The target is a pentapeptide repeat-containing protein from Streptomyces, possibly a single domain of it. Its site centres on a strand running from Val18 through Ile19 and Phe20 to Ser21, with Pro17 just before it and the positively charged Arg22 just after. Leu39 and Ala41 lie on a nearby strand.

Target sequence: MLSESGHAVAGVRAKGPVIFSRCSLREATFTGTDLGGGLFADCDLRLTEFGAGGYRDLDLRGNDLSQVRGVGALQRVIVDRSQTLQLAEALAAELELTYGEDPDSA

The starting design is an 83-residue minibinder that pairs its first strand with the target's Val18 strand and lays its first helix alongside. It serves as the initial running best, against which mutants are compared. All structures here are predicted, and every binding outcome is computed from them rather than measured.

Starting sequence: MKEEEENVPVYVGKDLSEEELEEVFRIVDRKLGRKKGRIKEVDIDEDKREFVIEYEDGSISIFEVEYEEGLIKLRRRRRLKAQ

Entry for Glu69 to Val; relative to the running best, predicted binding deteriorates. In this binder loop, glutamate rests against the target's Met1, whereas valine touches His7. A long, charged side chain may suit the target's flexible amino terminus better than a short, greasy one. Glu69 stays.

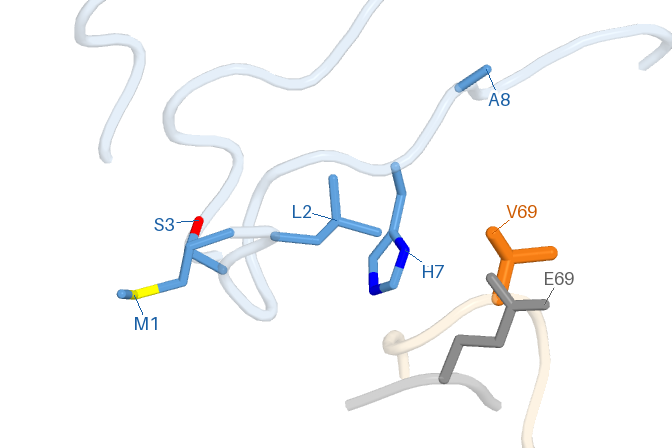
Glu69 to Val near the target's Met1, Leu2 and His7, with the old side chain in gray, the new one in orange and target residues in blue. The close-ups each come from a single predicted structure, whose polar contacts are dashed; the text goes by what most predictions agree on, which may be fewer bonds.

Under Glu20 to Arg, the interface is predicted to become weaker. Glu20, on the binder's first helix, lies against the target's Arg22 and forms a salt bridge with it. Arginine keeps the contact but puts like charges together, a probable source of repulsion. The binder's Leu16 and Val24 also lose touch with Arg22, while its Lys31 trades a hydrogen bond to the backbone of the target's Gly37 for a salt bridge with Asp59.

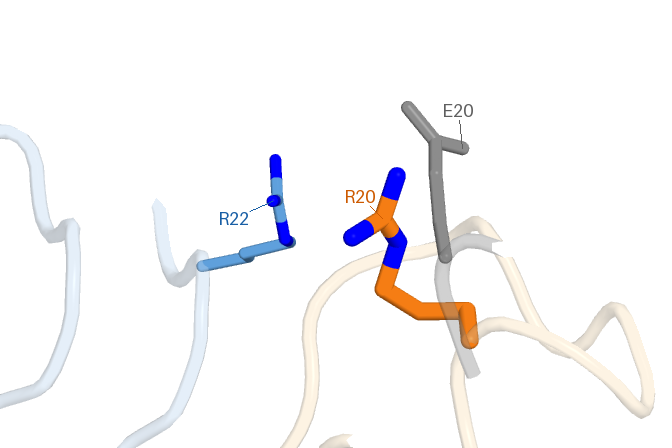
Glu20 to Arg beside the target's Arg22.

The computed verdict on Glu23 to Lys is reduced binding. This helix glutamate pairs with the target's Arg22 but also sits near its negatively charged Asp42. Lysine could in principle reverse both relationships, but the mutant has no reliable pose. Possibly a positive charge near Arg22 costs more than Asp42 can repay.

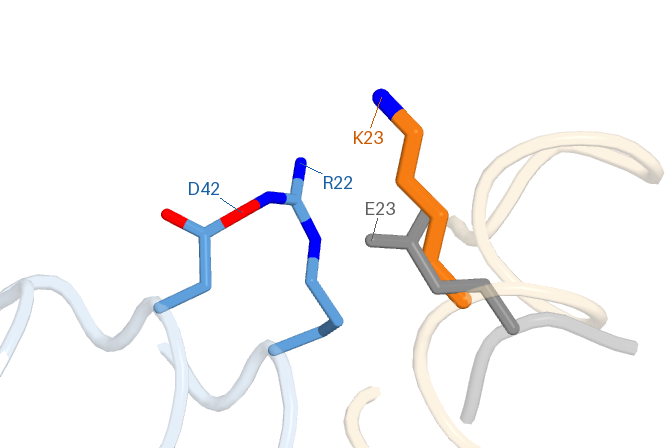
Glu23 to Lys with the target's Arg22 and Asp42.

One would expect the Leu71 to Ile mutant to bind more weakly than the running best. From the binder's fifth strand, leucine reaches the target's Leu2 and Cys23; isoleucine retains only Leu2. The two are equally large and similarly hydrophobic, so branching closer to the backbone probably accounts for the difference.

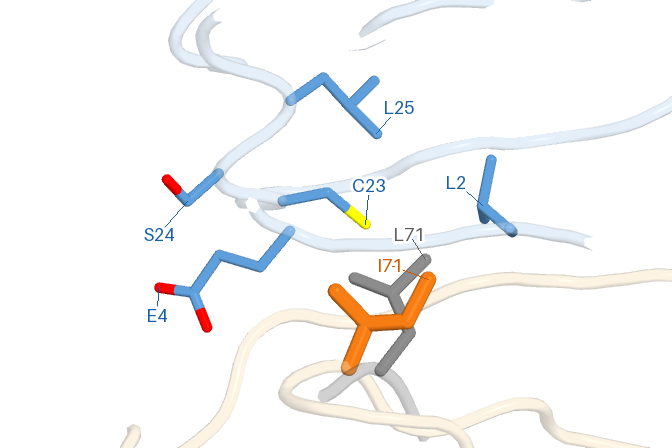
Leu71 to Ile near the target's Leu2 and Cys23.

Binding is examined for Pro9 to Lys, and the predicted result is a large loss. Pro9, in the binder's first strand, sits against the target's Val18 and makes a backbone hydrogen bond with Ile19. With lysine the complex cannot be modelled with confidence. A long, charged side chain may be hard to accommodate where the strands meet.

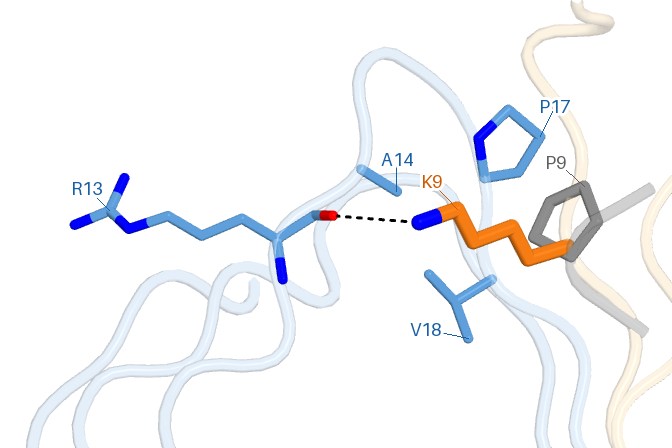
Pro9 to Lys with the target's Arg13, Ala14, Pro17 and Val18.

The Pro9 to Phe substitution compromises predicted affinity, though less severely than lysine. An aromatic ring could offer the target's Val18 a hydrophobic partner, as proline does, but again no dependable pose emerges. Taken together, these mutants suggest limited room for a large side chain.

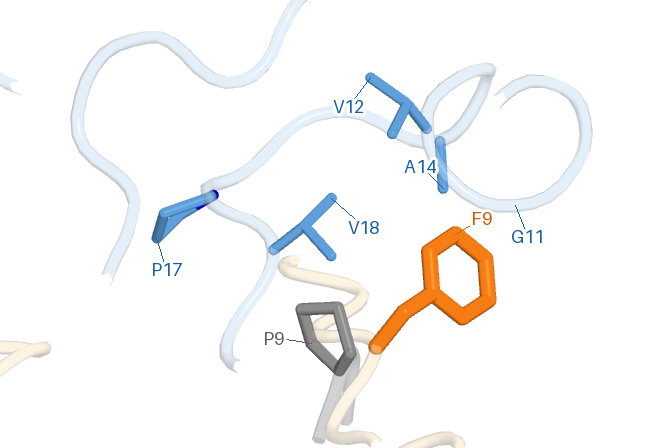
Pro9 to Phe with the target's Val12, Ala14, Pro17 and Val18.

Entry for Tyr11 to Ile; modelled binding deteriorates sharply. Tyr11 is central to the binder's first strand: its backbone hydrogen-bonds with the target's Ile19 and Ser21, and it nestles against Leu2, Val18 and Phe20. The isoleucine mutant has no trustworthy placement. Although well suited to strands, isoleucine presumably cannot cover the same surface.

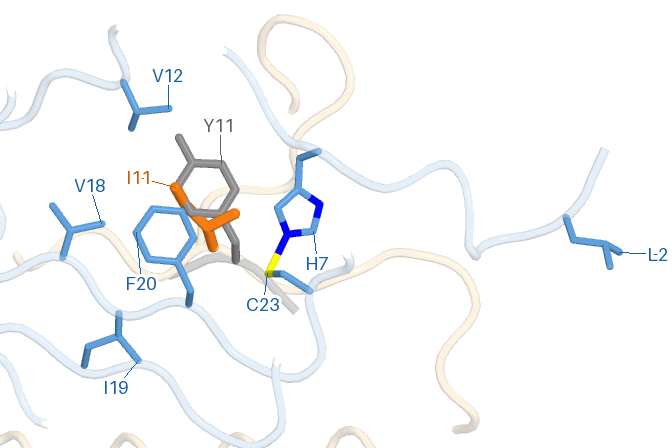
Tyr11 to Ile among the target's Leu2, Val18, Ile19 and Phe20.

Under Leu71 to Ser, the predicted interface becomes much weaker. Small, polar serine has little hydrophobic surface to replace what the binder's leucine offers the target's Leu2 and Cys23. The pose is uncertain, but a larger loss than with isoleucine fits a need for nonpolar bulk.

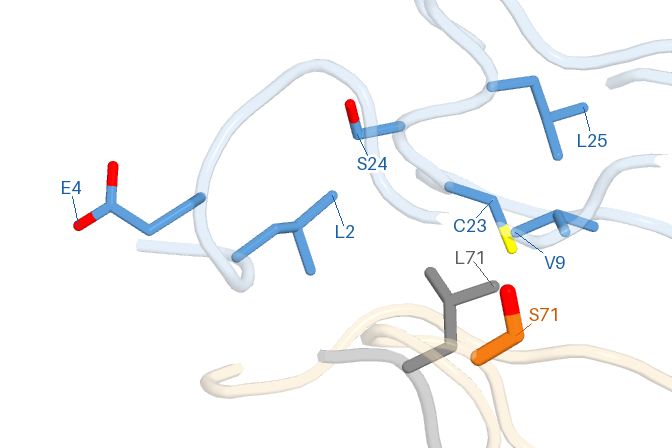
Leu71 to Ser near the target's Leu2, Cys23 and Leu25.

The verdict on Tyr11 to Phe is greatly reduced binding in the prediction. The binder keeps the ring that lay against the target's Leu2, Val18 and Phe20 and loses only a hydroxyl, yet the pose becomes unreliable. Tyrosine's hydrogen bonds to the target run through its backbone, so the contacts do not explain this sensitivity. Evidently an aromatic ring alone is not enough.

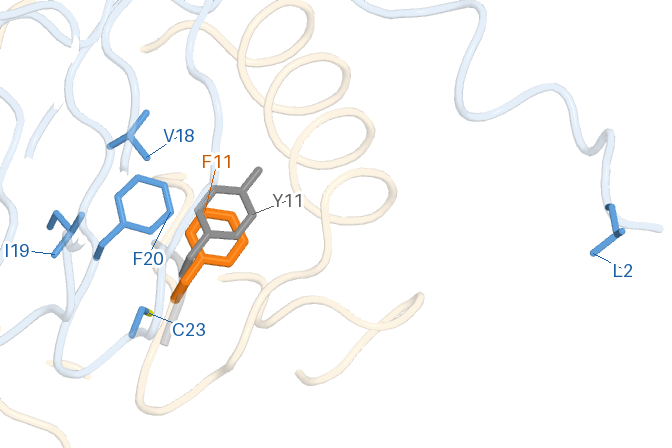
Tyr11 to Phe among the target's Leu2, Val18 and Phe20.

One would expect the Leu71 to Thr mutant to bind far more weakly. No convincing pose shows what becomes of the contacts with the target's Leu2 and Cys23. Threonine combines isoleucine's early branching with serine's polarity and short reach, so it probably shares the drawbacks of both. The binder keeps Leu71.

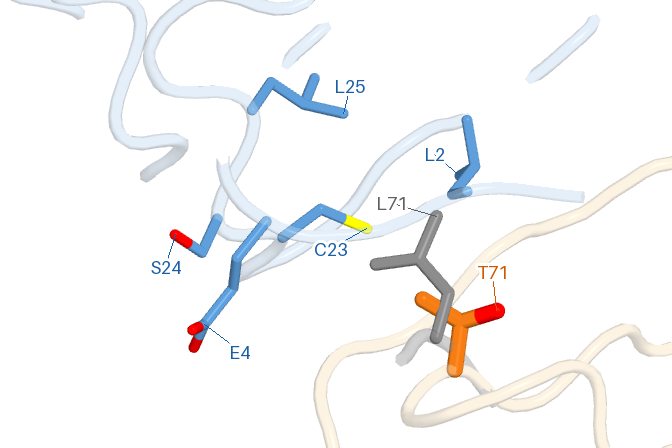
Leu71 to Thr near the target's Leu2 and Cys23.

For Lys31 to Leu, the computed result is a large loss relative to the running best. This lysine, on the binder's first helix, lays its hydrocarbon stem against the target's Ile19 and Leu39 and hydrogen-bonds to the Gly37 backbone. Leucine cannot make that side-chain bond and may be too short to compensate through packing, although its placement is unresolved.

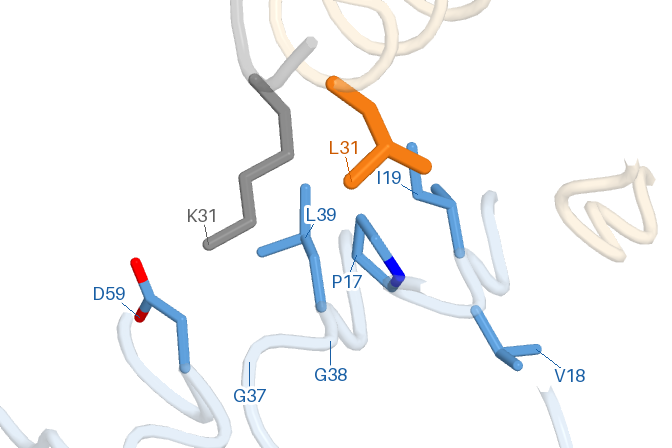
Lys31 to Leu laid onto the earlier design's pose, near the target's Ile19, Gly37 and Leu39.

The Glu20 to Gln substitution leaves predicted affinity about the same. Glutamine still lies against the target's Arg22, but without the salt bridge. That pairing therefore seems dispensable when a neutral, polar side chain of similar shape takes over. With no clear gain, the binder retains Glu20.

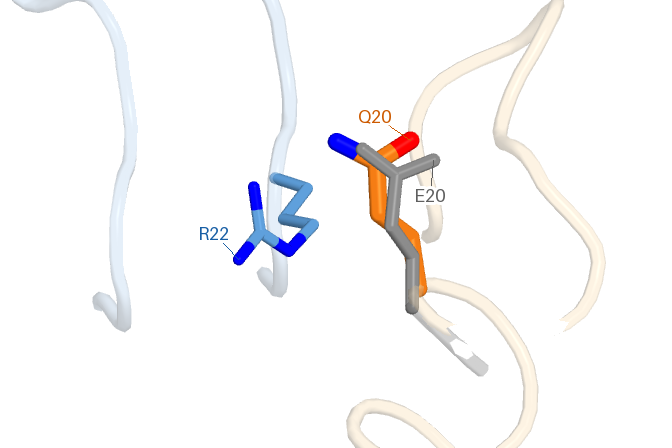
Glu20 to Gln beside the target's Arg22.

Entry for Tyr11 to Asp; predicted binding falls steeply. The binder loses its ring and gains a short, charged group where it faced the target's nonpolar Leu2, Val18 and Phe20. No credible pose results. Burying a charge here would be costly, but since isoleucine and phenylalanine also fare badly, the preference seems to be for tyrosine specifically.

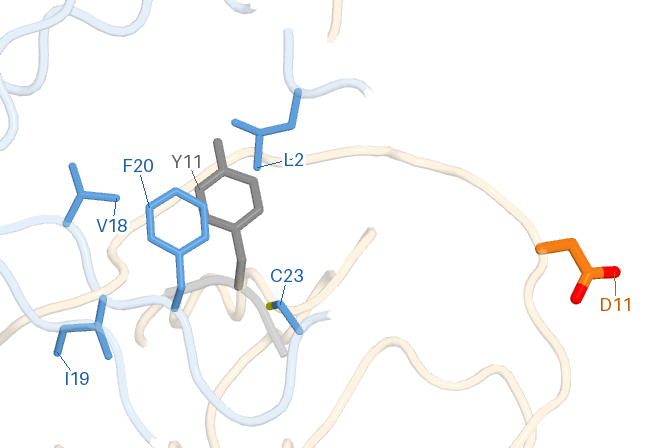
Tyr11 to Asp laid onto the earlier design's pose, near the target's Leu2, Val18 and Phe20.

Under Ile27 to Trp, the modelled interface becomes far weaker. Ile27 extends from the binder's first helix to touch the target's Ala41. Tryptophan's much larger rings may keep the helix from settling against that surface, though the pose is too uncertain to establish a clash.

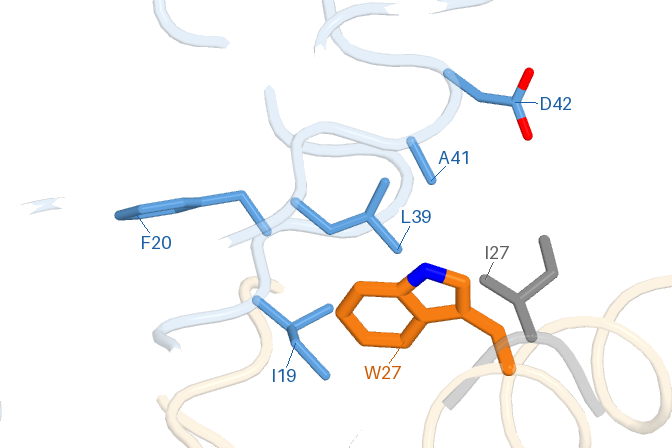
Ile27 to Trp laid onto the earlier design's pose, near the target's Ile19, Leu39 and Ala41.

The predicted verdict on Glu20 to Phe is severely reduced binding. Aromatic rings can stack with arginine, but no dependable pose supports such a pairing with the target's Arg22. Glutamine tolerates losing the salt bridge, so the likelier trouble is a rigid, nonpolar ring at this position of the binder's helix.

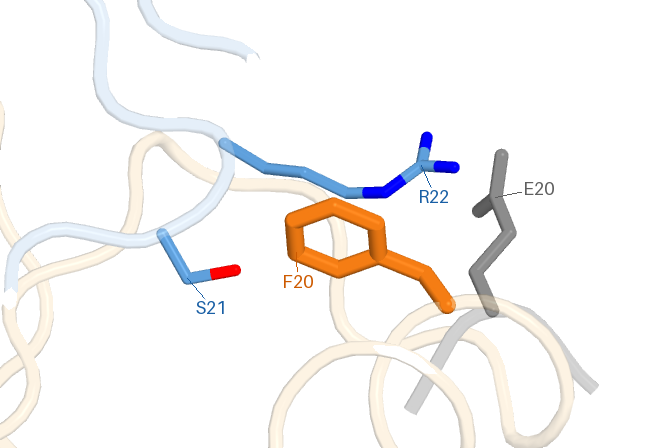
Glu20 to Phe laid onto the earlier design's pose, beside the target's Ser21 and Arg22.

One would expect the Lys31 to Phe mutant to bind more tightly than the running best. Phenylalanine gives up the hydrogen bond to the target's Gly37, keeps the contacts with Ile19 and Leu39, and adds Pro17 and Gly38. Given leucine's result, hydrophobicity alone seems insufficient; a broad, flat ring probably covers enough of this patch to outweigh the lost bond. This mutant becomes the running best.

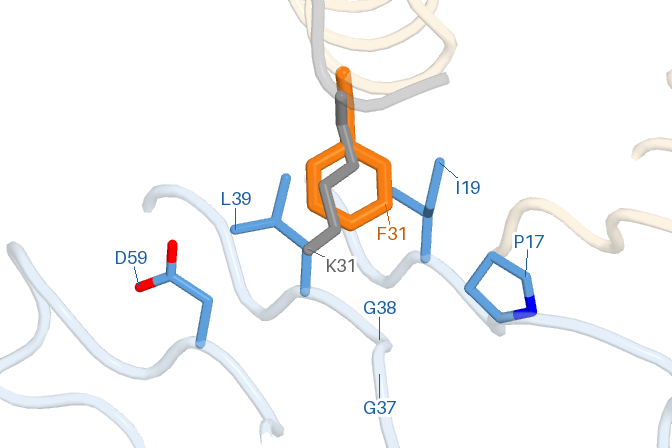
Lys31 to Phe among the target's Pro17, Ile19, Gly37, Gly38 and Leu39.

Binding is examined for Glu20 to Lys, with Phe31 now in place, and the prediction is a large loss. The binder's acidic partner for the target's Arg22 becomes a positive charge, and no reliable pose is found. As with arginine, repulsion is a plausible cause.

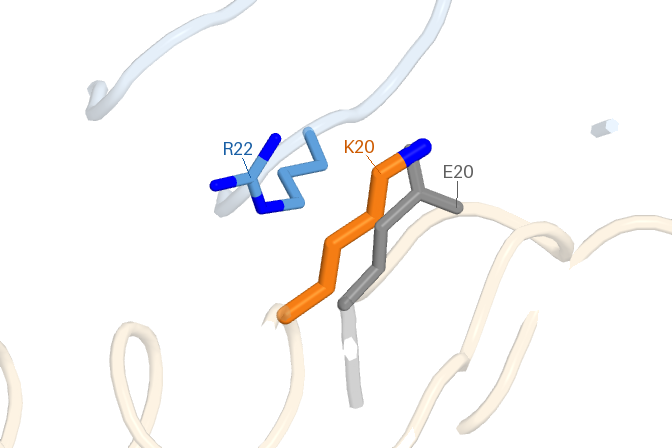
Glu20 to Lys beside the target's Arg22.

The Pro9 to Thr substitution greatly boosts predicted affinity. In the running best, proline touches the target's Ala14 and Val18 and hydrogen-bonds through its backbone with Ile19. Threonine loses that packing but keeps the Ile19 bond and adds a backbone bond with Pro17. Unlike proline, it has a backbone NH to donate, which probably extends the strand pairing. Lysine and phenylalanine, tried before Phe31 was present, have that NH too, so threonine's compact, strand-favoring shape likely matters as well.

Elsewhere, the binder's Asn7 gains contact with the target's Lys15, its Val8 leaves Pro17 and Ile19, and its Gly13 loses a backbone bond with Ser21. The mutant, carrying Thr9 and Phe31, becomes the running best.

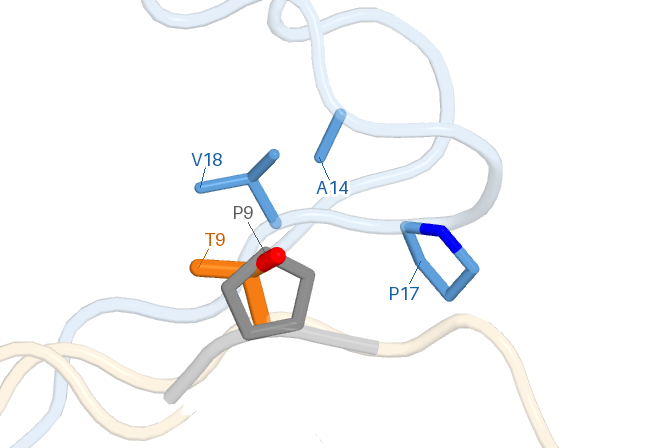
Pro9 to Thr with the target's Ala14, Pro17 and Val18.

Entry for Glu4 to Leu; relative to the running best, computed binding deteriorates. Neither residue makes a persistent target contact from this binder loop. The binder's Val8 regains the target's Ile19, Gly13 regains Ser21 and Phe31 touches Pro17, while Asn7 loses Lys15 and Leu32 loses Ile19. These mixed, indirect shifts do not clearly explain the decline. Glu4 stays.

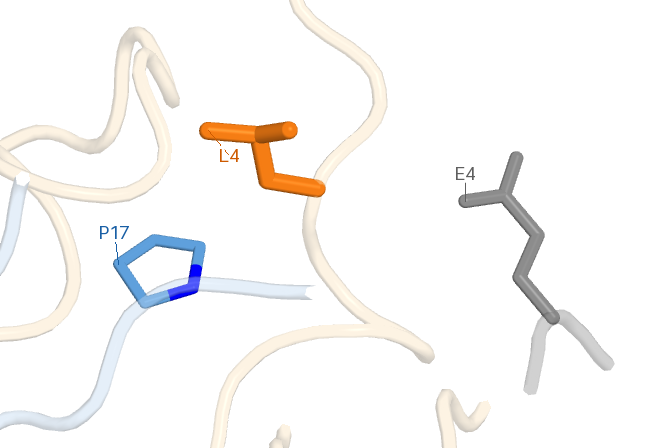
Glu4 to Leu near the target's Pro17, with the old binder laid onto the new pose.

The best design overall carries Pro9 to Thr and Lys31 to Phe. It is predicted to bind far better than the starting design, and its interface is modelled with confidence.

Final sequence: MKEEEENVTVYVGKDLSEEELEEVFRIVDRFLGRKKGRIKEVDIDEDKREFVIEYEDGSISIFEVEYEEGLIKLRRRRRLKAQ

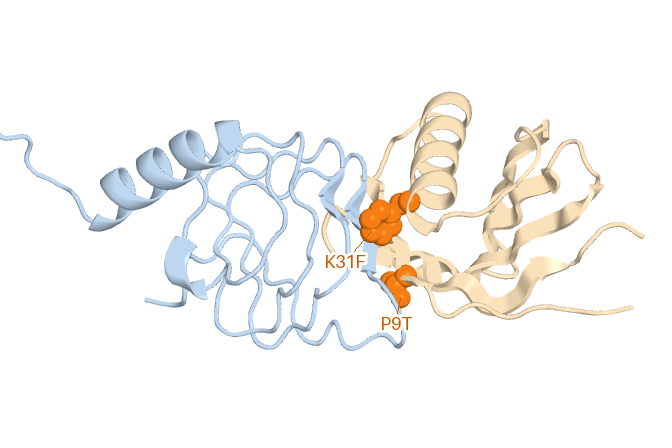
The whole final complex, with the target in pale blue, the binder in pale orange and the side chains that differ from the start as orange spheres.

The predictions favor a binder that pairs backbone to backbone with the target from Pro17 to Arg22, using positions 9, 11 and 13. Position 9 does best with compact threonine, and poorly with lysine or phenylalanine. Position 11 calls for tyrosine against the target's Val18 and Phe20; even phenylalanine is a poor replacement.

On the binder's helix, the models favor phenylalanine at 31, but not leucine, to cover the target's Ile19, Gly38 and Leu39, with the binder's Val28 and Leu32 also resting on Ile19. The binder's Leu16, Glu20 and Val24 surround the target's Arg22, and glutamate or glutamine suits position 20. Away from the helix, leucine at 71, against the target's Cys23, is preferred to shorter or earlier-branching residues, and glutamate is preferred to the hydrophobic replacements tried at 4 and 69. The predictions also argue against positive charge at 20 or 23, phenylalanine at 20 and the bulk of tryptophan at 27.